The target was a putative serine-protein kinase from Rhodobacterales.

Target sequence: MESEQLRPFRVCVESGQYAAREALREFLDALRPLKLDVEESGTIELVLAEVLNNIVEHAYPPSQPSGPIAIECAHRQDGLILKIKDEGHAMPDGKMPLGELTPLDVELEDMPEGGFGWFLISHLAKDVRYARVGHENHLNMRLAVGTS

Starting nanobody, numbered sequentially along its chain: QVQLVESGGGLVQAGDSLRLSCAASGRTFRLNAMAWFRQAPGKEREFVAAINWFNDDTYYADSVRGRFTISKDNAKNTVNLRMNSLKSEDTAIYYCAAARRQLRSDYPTEDEFNYWGQGTQVTVSS

Backbone model:
């Protein structure tokens, strides 16, 4: 049986200390028709929380006004296609801050502190690409969840 | 922080067509849907048509389906309502509305919309 295909959707929140929680609530609510299991939902929560916290820290630092963060999602056979946008400061050197790569077989309890967030993104997300487009930061990725 | 301005209303004869436009300005990055509602004299305001900004899904009230068409222009942050085969029952003040959240139901309600225009009068005479 083919899985139900969800119409593309967009979630937008204001940056701030509750941005990740607000965005995840709305995002997972929009995904409800896919009936994702706990592991799939957990993958989404981990990756998006780290991405959104990174955006709040780097695109909207405390010295700057808050601003919008948008998550665009399309559902395909190979997972969820995400584009996360903001209007904050460009990332340093025109690139997302990336930690050094760690071996794929590293256990969670053995992960180095400080690099944990980007380690998660590099292992759980595919086709990760950052670009500055006009006055917006765009981060693209695919999560292999909700596959058919 | 978002302003909506309607245009295109007026007086027309039954059977005529009319095109309404609504321009959004200000902090429009947060908008995810736009809609038209209308209020005839002595009646409650009712849903007419809506469009999701991101995926272009459209929704219509049964009374206008097949006669009215909603469309948008992302570059201009505008939504249009082409009204064909107008009837006297279409006489109303037409309000533009915008929502921060994408619409997910066949029959959007007023409480889903965060910003409203002042309305434009459409009068259809026999």
């Amino acid at each position: 049986m083919e899985s139900e295909q969800l119409r593309p959707f967009r979630v937008c929140v204001e940056s701030g200390q509750y941005a990740a929680r607000e965005a995840l609530r709305e995002f997972l609510d929009a995904l409800r028709p896919l009936k994702l299991d706990v592991e799939e939902s957990g993958t989404i929560e981990l990756v998006l929380a780290e991405v959104l916290n990174n955006i709040v820290e780097h695109a909207y630092p405390p010295s700057q006004p808050s601003g919008p963060i948008a998550i665009e999602c399309a559902h395909r056979q190979d997972g969820l296609i995400l584009k996360i946008k903001d209007e904050g400061h460009a990332m340093p050197d025109g690139k997302m801050p990336l930690g050094e790569l760690t071996p794929l077989d590293v256990e969670l309890e053995d992960m180095p502190e400080g690099g944990f967030g980007w380690f998660l993104i590099s292992h759980l997300a595919k086709d990760v690409r950052y670009a500055r487009v006009g006055h917006e930061n765009h981060l693209n990725m695919r999560l292999a969840v909700g596959t058919s | 922080q978002v302003q909506l301005v309607e245009s295109g209303g007026g007086l027309v004869q039954a059977g005529d067509s009319l095109r309404l436009s609504c321009a959004a300005s200000g902090r429009t990055f947060r908008l995810n849907a736009m809609a038209w509602f209308r209020q005839a004299p002595g009646k409650e305001r009712e849903f007419v048509a809506a469009i999701n900004w991101f995926n272009d899904d459209t929704y219509y009230a049964d009374s206008v389906r097949g006669r009215f068409t909603i469309s948008k222009d992302n570059a201009k942050n505008t939504v249009n309502l082409r009204m064909n085969s107008l009837k006297s029952e279409d006489t109303a003040i037409y309000y533009c509305a915008a929502a921060r959240r994408q619409l997910r139901s066949d029959y959007p309600t007023e409480d889903e919309f965060n910003y409203w225009g002042q309305g434009t009068q459409v009068t259809v005479s026999s």

Every structure and every effect on binding described here was computed rather than measured.

Relative to the starting design, our initial reference, p.Asp57Pro was predicted to strongly disfavor complex formation. Asp57, in the binder's CDR2, had rested against target Arg7 and formed a salt bridge with it. With proline there, the nanobody could not be placed reliably. Proline removed the charge and restricted the backbone, and either change may have mattered.

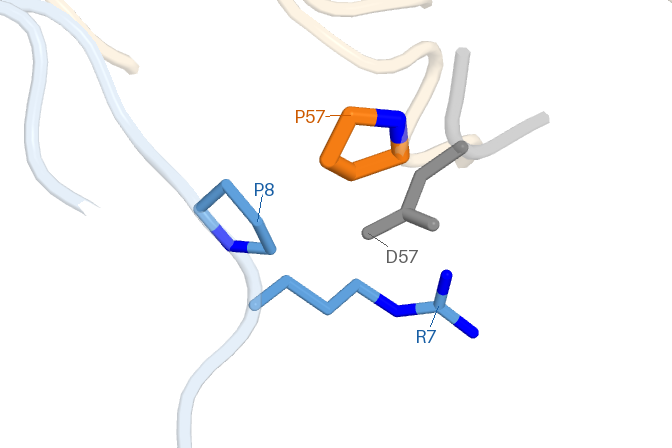
Close-up of p.Asp57Pro, with the old side chain in gray, the new one in orange, and target Arg7 and Pro8 in blue. These views use one predicted model apiece and draw its polar contacts as dashes; the text counts only contacts that most of the models share.

The computed effect of p.Arg30Tyr + p.Asn55Leu on binding was sharply negative. Arg30 in CDR1 had paired with target Glu14, while Asn55 in CDR2 had hydrogen-bonded to the target loop at Arg7 and Pro8. Neither new side chain offered the same chemistry, but without a dependable model of the complex, their effects could not be separated.

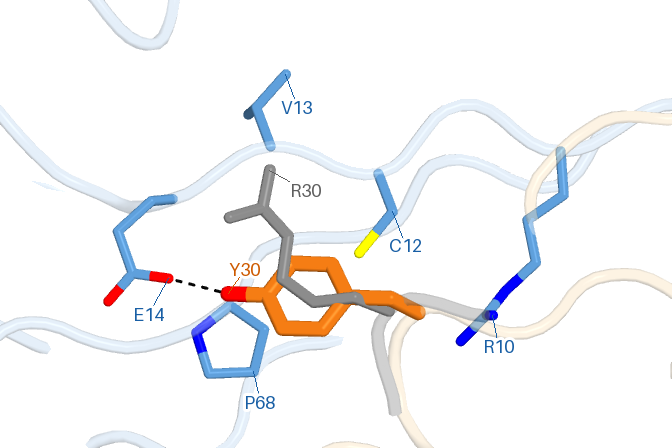
The p.Arg30Tyr substitution, with target Arg10, Cys12, Val13, Glu14 and Pro68.

It seemed from the prediction that p.Phe29Trp left affinity higher. Phe29 in CDR1 had lain across target Cys12, Pro68, Ala70, Lys85 and Glu87. Tryptophan kept Cys12 and Pro68 but reached toward Val13 and Glu14, and binder Arg27 gained a salt bridge to that glutamate. The broader ring probably suited this patch of strand and loop, and the mutant became the reference.

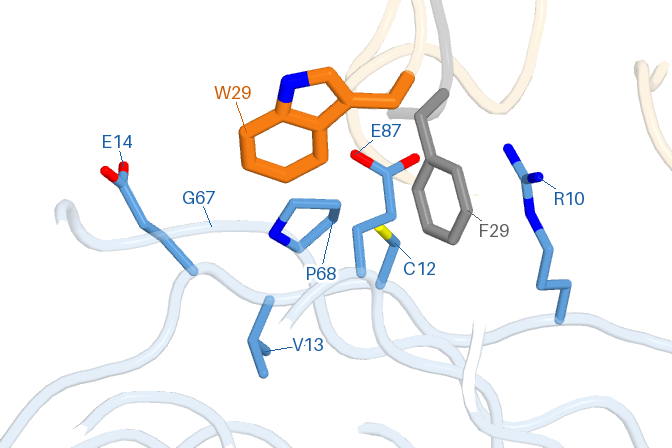
The p.Phe29Trp substitution among target residues including Cys12, Val13, Glu14 and Pro68.

Mutant p.Trp53Leu behaved in the model as an improved binder. Trp53 in CDR2 had made no lasting contact, and leucine only grazed target Arg10. Farther away, Arg100 in CDR3 gained salt bridges to target Glu22 and Glu26, while binder Asn55 stopped leaning on target Pro8. Removing a bulky ring may have let the loops settle differently. Leu53 was carried forward.

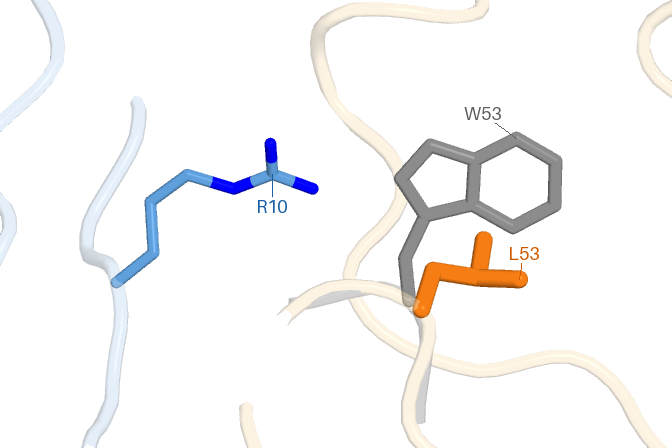
The p.Trp53Leu substitution beside target Arg10.

The predicted grip of the p.Arg27Gln mutant loosened. Arg27 in CDR1 had paired with target Glu14, whereas neutral glutamine found no stable partner, and the bridge from binder Arg100 to target Glu22 disappeared too. A positive charge appeared useful beside this acidic part of the target, so the arginine stayed.

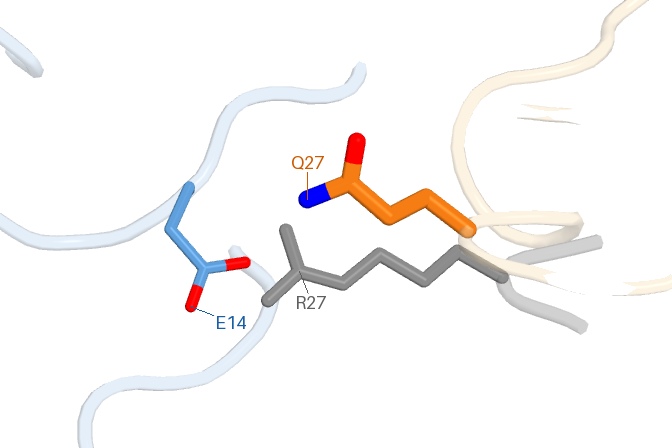
The p.Arg27Gln substitution beside target Glu14.

Consider p.Asn55Asp. Relative to the reference, its modelled affinity was greatly lowered. Binder Asn55 had hydrogen-bonded to the backbone of target Pro8, and the mutant yielded no trustworthy bound arrangement. A proline's backbone can only accept a hydrogen bond, so its partner must donate one. The asparagine side chain can, but neither aspartate nor the earlier leucine could, which may explain both results.

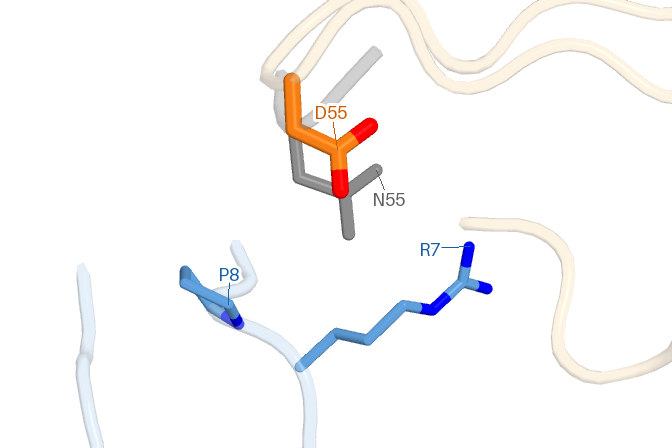
The p.Asn55Asp substitution, with target Arg7 and Pro8.

Compared with the reference, p.Arg30Ser + p.Phe54Val + p.Gln102Pro was predicted to favor complex formation. Binder position 30 gave up its salt bridge to target Glu14 and merely brushed Cys12. Val54 in CDR2 covered target Pro8, Phe9, Arg10 and Glu72, as phenylalanine had, and Pro102 in CDR3 preserved the contact with target Phe9.

The nanobody also shifted. Its Trp29 left target Val13 and Glu14 for Ala70, Lys85 and Asp86, and its Asn32 lost a hydrogen bond to target Arg10. Smaller side chains may have allowed this reseating, though no single substitution could take the credit. All three entered the reference.

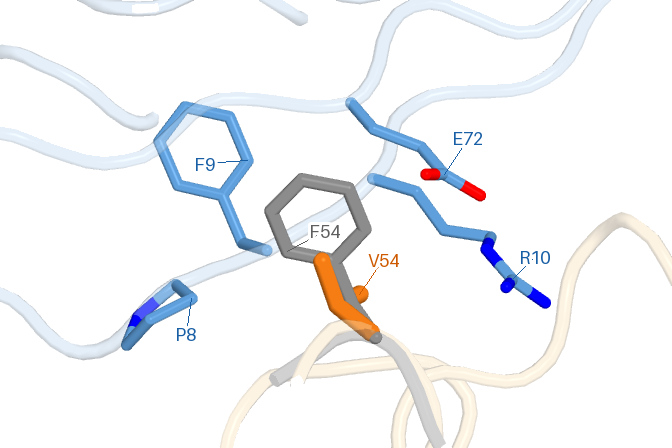
The p.Phe54Val substitution, with the old binder laid onto the new pose beside target Pro8, Phe9, Arg10 and Glu72.

The effect of p.Ser30Leu + p.Leu31Phe + p.Leu103Glu on predicted binding was strongly negative. Binder Ser30 had lightly touched target Cys12, and the backbones of binder Leu31 and Leu103 had hydrogen-bonded to target Arg10 and Arg7, respectively. No convincing complex emerged for the mutant. Extra bulk in CDR1 or the new charge in CDR3 might have disturbed those bonds, and the set was discarded.

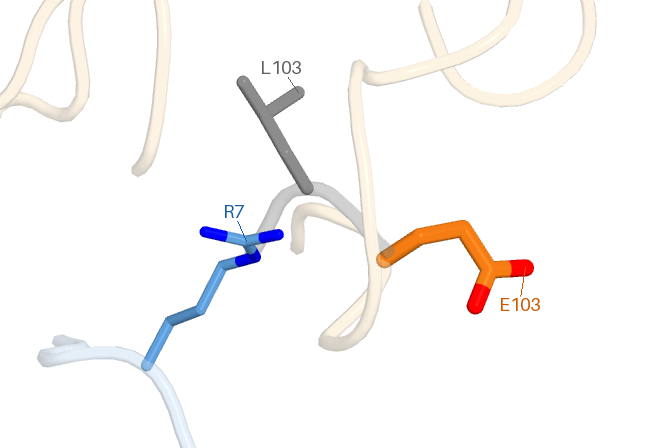
The p.Leu103Glu substitution near target Arg7, with the mutant laid onto the earlier design's pose.

It appeared that p.Trp29Phe + p.Val54Ile + p.Ala99Gly left computed affinity far lower. Binder Phe29 kept most of tryptophan's partners and made a backbone hydrogen bond to target Arg10, but no longer reached Asp86. In the binder, Ile54 touched the same residues as valine, position 99 stayed out of contact, and Leu53 lost its backbone bond to target Arg10. These modest changes did not readily explain so large a drop, and the reference stood.

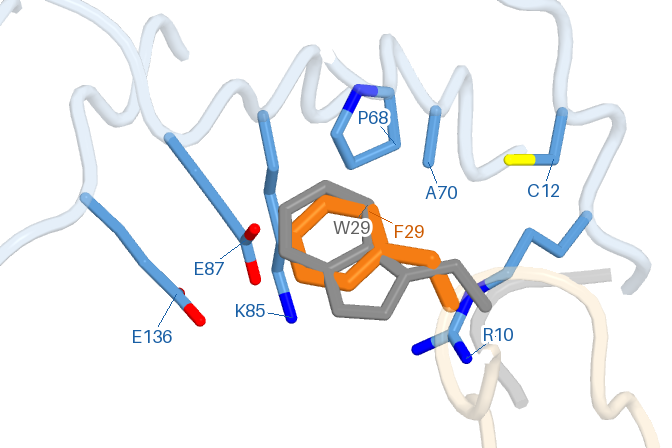
The p.Trp29Phe substitution among target residues including Arg10, Cys12, Pro68, Lys85 and Glu87.

Mutant p.Ser30Thr was modelled as a severely compromised binder. Serine and threonine both just skimmed target Cys12, but the neighboring binder residue, Trp29, lost its hold on target Lys85, Asp86 and Glu87. Threonine branches close to the backbone, so its extra methyl group may have reshaped CDR1 enough to move the ring. Serine was retained.

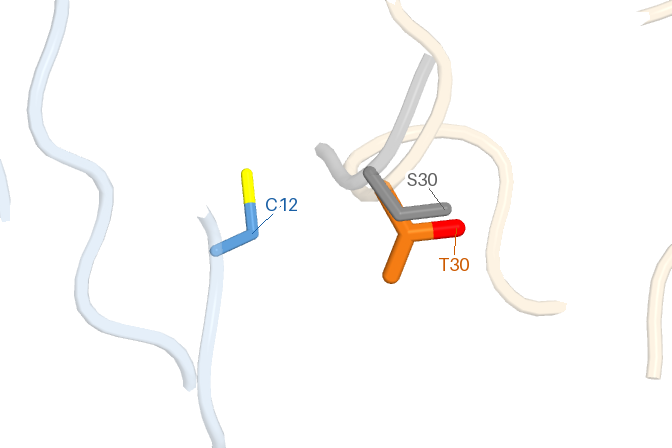
The p.Ser30Thr substitution beside target Cys12.

With p.Leu103Gln + p.Ser105Asp + p.Asp106Glu, the expected grip on the target loosened greatly. All three CDR3 positions had faced target Arg7: Leu103 through a backbone hydrogen bond, Ser105 through a glancing contact, and Asp106 through a salt bridge. The mutant's placement was too uncertain to interpret, and it was set aside. Adding acid near an arginine was evidently not sufficient, perhaps because the loop's geometry mattered more.

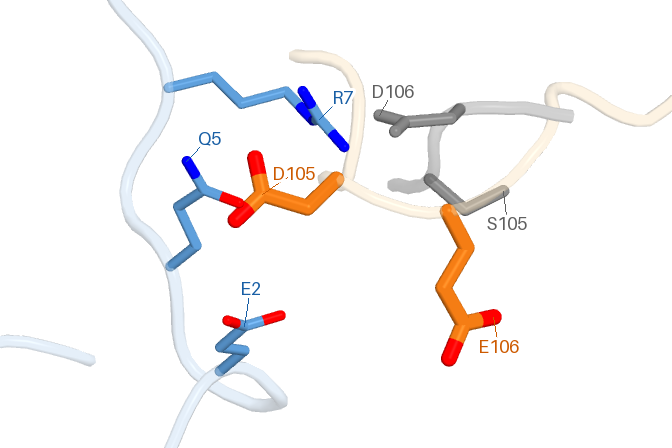
The p.Ser105Asp + p.Asp106Glu substitutions near target Glu2, Gln5 and Arg7, with the mutant laid onto the earlier design's pose.

Now take p.Asp57Glu. Its predicted affinity was lowered relative to the reference. By this stage binder Asp57 had no persistent target contact, and the longer glutamate only just reached target Arg7, without restoring the original salt bridge. The contacts did not account for the loss, and aspartate remained.

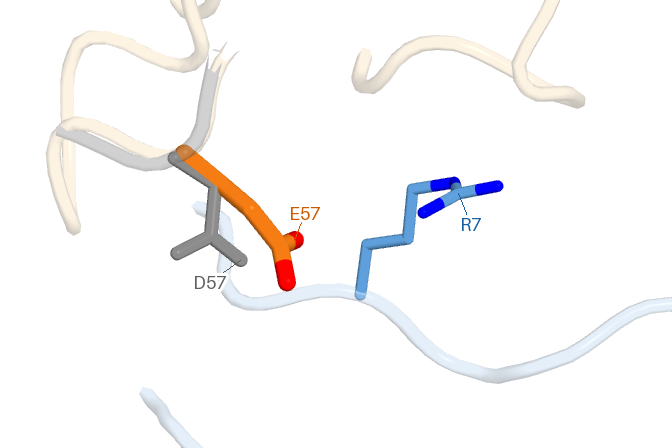
The p.Asp57Glu substitution beside target Arg7.

Against the reference, p.Ala99Leu + p.Arg104Leu seemed in the model to favor complex formation. Binder position 99 still did not engage the target. Binder Arg104 had only grazed target Arg7, whereas Leu104 took over the backbone hydrogen bond to it from Leu103, which now nestled against that arginine. Binder Arg100 regained its bridge to target Glu26, although binder Trp29 and Tyr59 lost contacts with target Cys12 and Arg7, respectively. Relief of repulsion between two arginines was plausible, but neither substitution was tested alone. Both were carried forward.

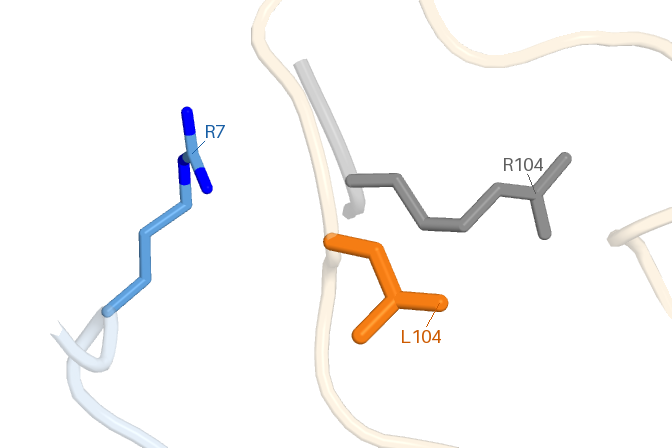
The p.Arg104Leu substitution beside target Arg7.

The modelled effect of p.Arg100Ile + p.Pro102Ser + p.Leu104Ile on binding was heavily negative. Binder Ile100 could not replace the salt bridge to Glu26 on the target's helix. Binder Ser102 still met target Phe9, and Ile104 kept the backbone bond to target Arg7, but binder Leu53 lost its bond to target Arg10. The missing charge pair was a likely contributor, though a more flexible CDR3 could also have mattered. None of these substitutions was kept.

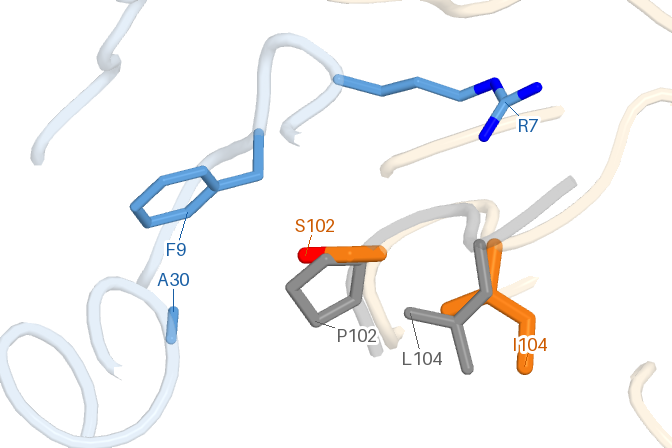
The p.Pro102Ser + p.Leu104Ile substitutions, with target Arg7, Phe9 and Ala30.

It seemed that p.Leu53Tyr left predicted affinity lower. Binder Leu53 had bonded through its backbone to target Arg10, which tyrosine scarcely reached. In CDR1, Trp29 and Ser30 settled onto target Cys12, and Trp29 gained a backbone bond to target Arg10 while leaving Ala70, Lys85 and Asp86. Together with the earlier tryptophan, this suggested that a large aromatic residue at position 53 seated the nanobody less well than leucine.

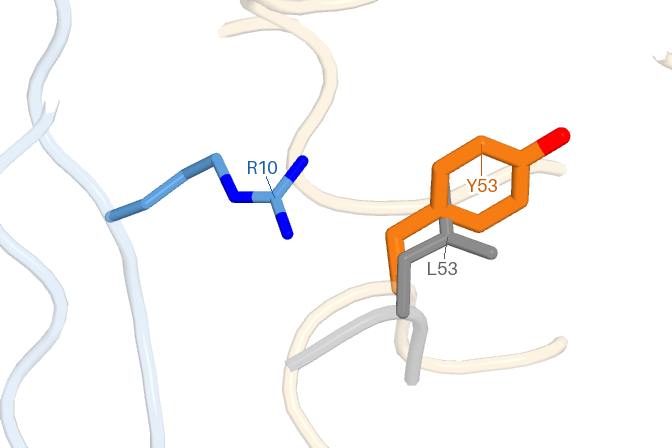
The p.Leu53Tyr substitution beside target Arg10.

The best design overall therefore carried p.Phe29Trp + p.Arg30Ser + p.Trp53Leu + p.Phe54Val + p.Ala99Leu + p.Gln102Pro + p.Arg104Leu. It was predicted to bind far better than the starting nanobody, with a confidently modelled interface.

Final sequence: QVQLVESGGGLVQAGDSLRLSCAASGRTWSLNAMAWFRQAPGKEREFVAAINLVNDDTYYADSVRGRFTISKDNAKNTVNLRMNSLKSEDTAIYYCAALRRPLLSDYPTEDEFNYWGQGTQVTVSS

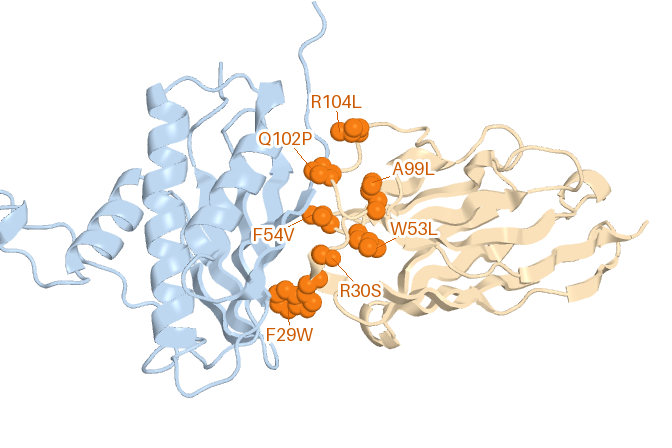
The whole final complex, with the target in pale blue, the binder in pale orange, and side chains that differ from the start as orange spheres.

So what did this target want from a binder? In CDR1, the predictions favored a positive charge at 27 for target Glu14, a broad tryptophan at 29 across target Pro68, Ala70 and Lys85 to Glu87, and a small serine beside it at 30. In CDR2, they favored leucine at 53, with its backbone bonded to target Arg10, and asparagine at 55 beside target Pro8. A compact valine sufficed at 54. In CDR3, the preferred design paired Arg100 with target Glu26 and Asp106 with target Arg7, and set Pro102 against target Phe9 and leucines 103 and 104 around target Arg7. The evidence for position 54 and for CDR3 came only from combined substitutions.

The predictions argued against neutralizing binder position 27, branching at 30, large aromatic rings at 53, aspartate at 55, and proline or glutamate at 57. They also favored watching the neighbors of any substitution, because residues that hardly touched the target repeatedly changed how the rest of the interface sat.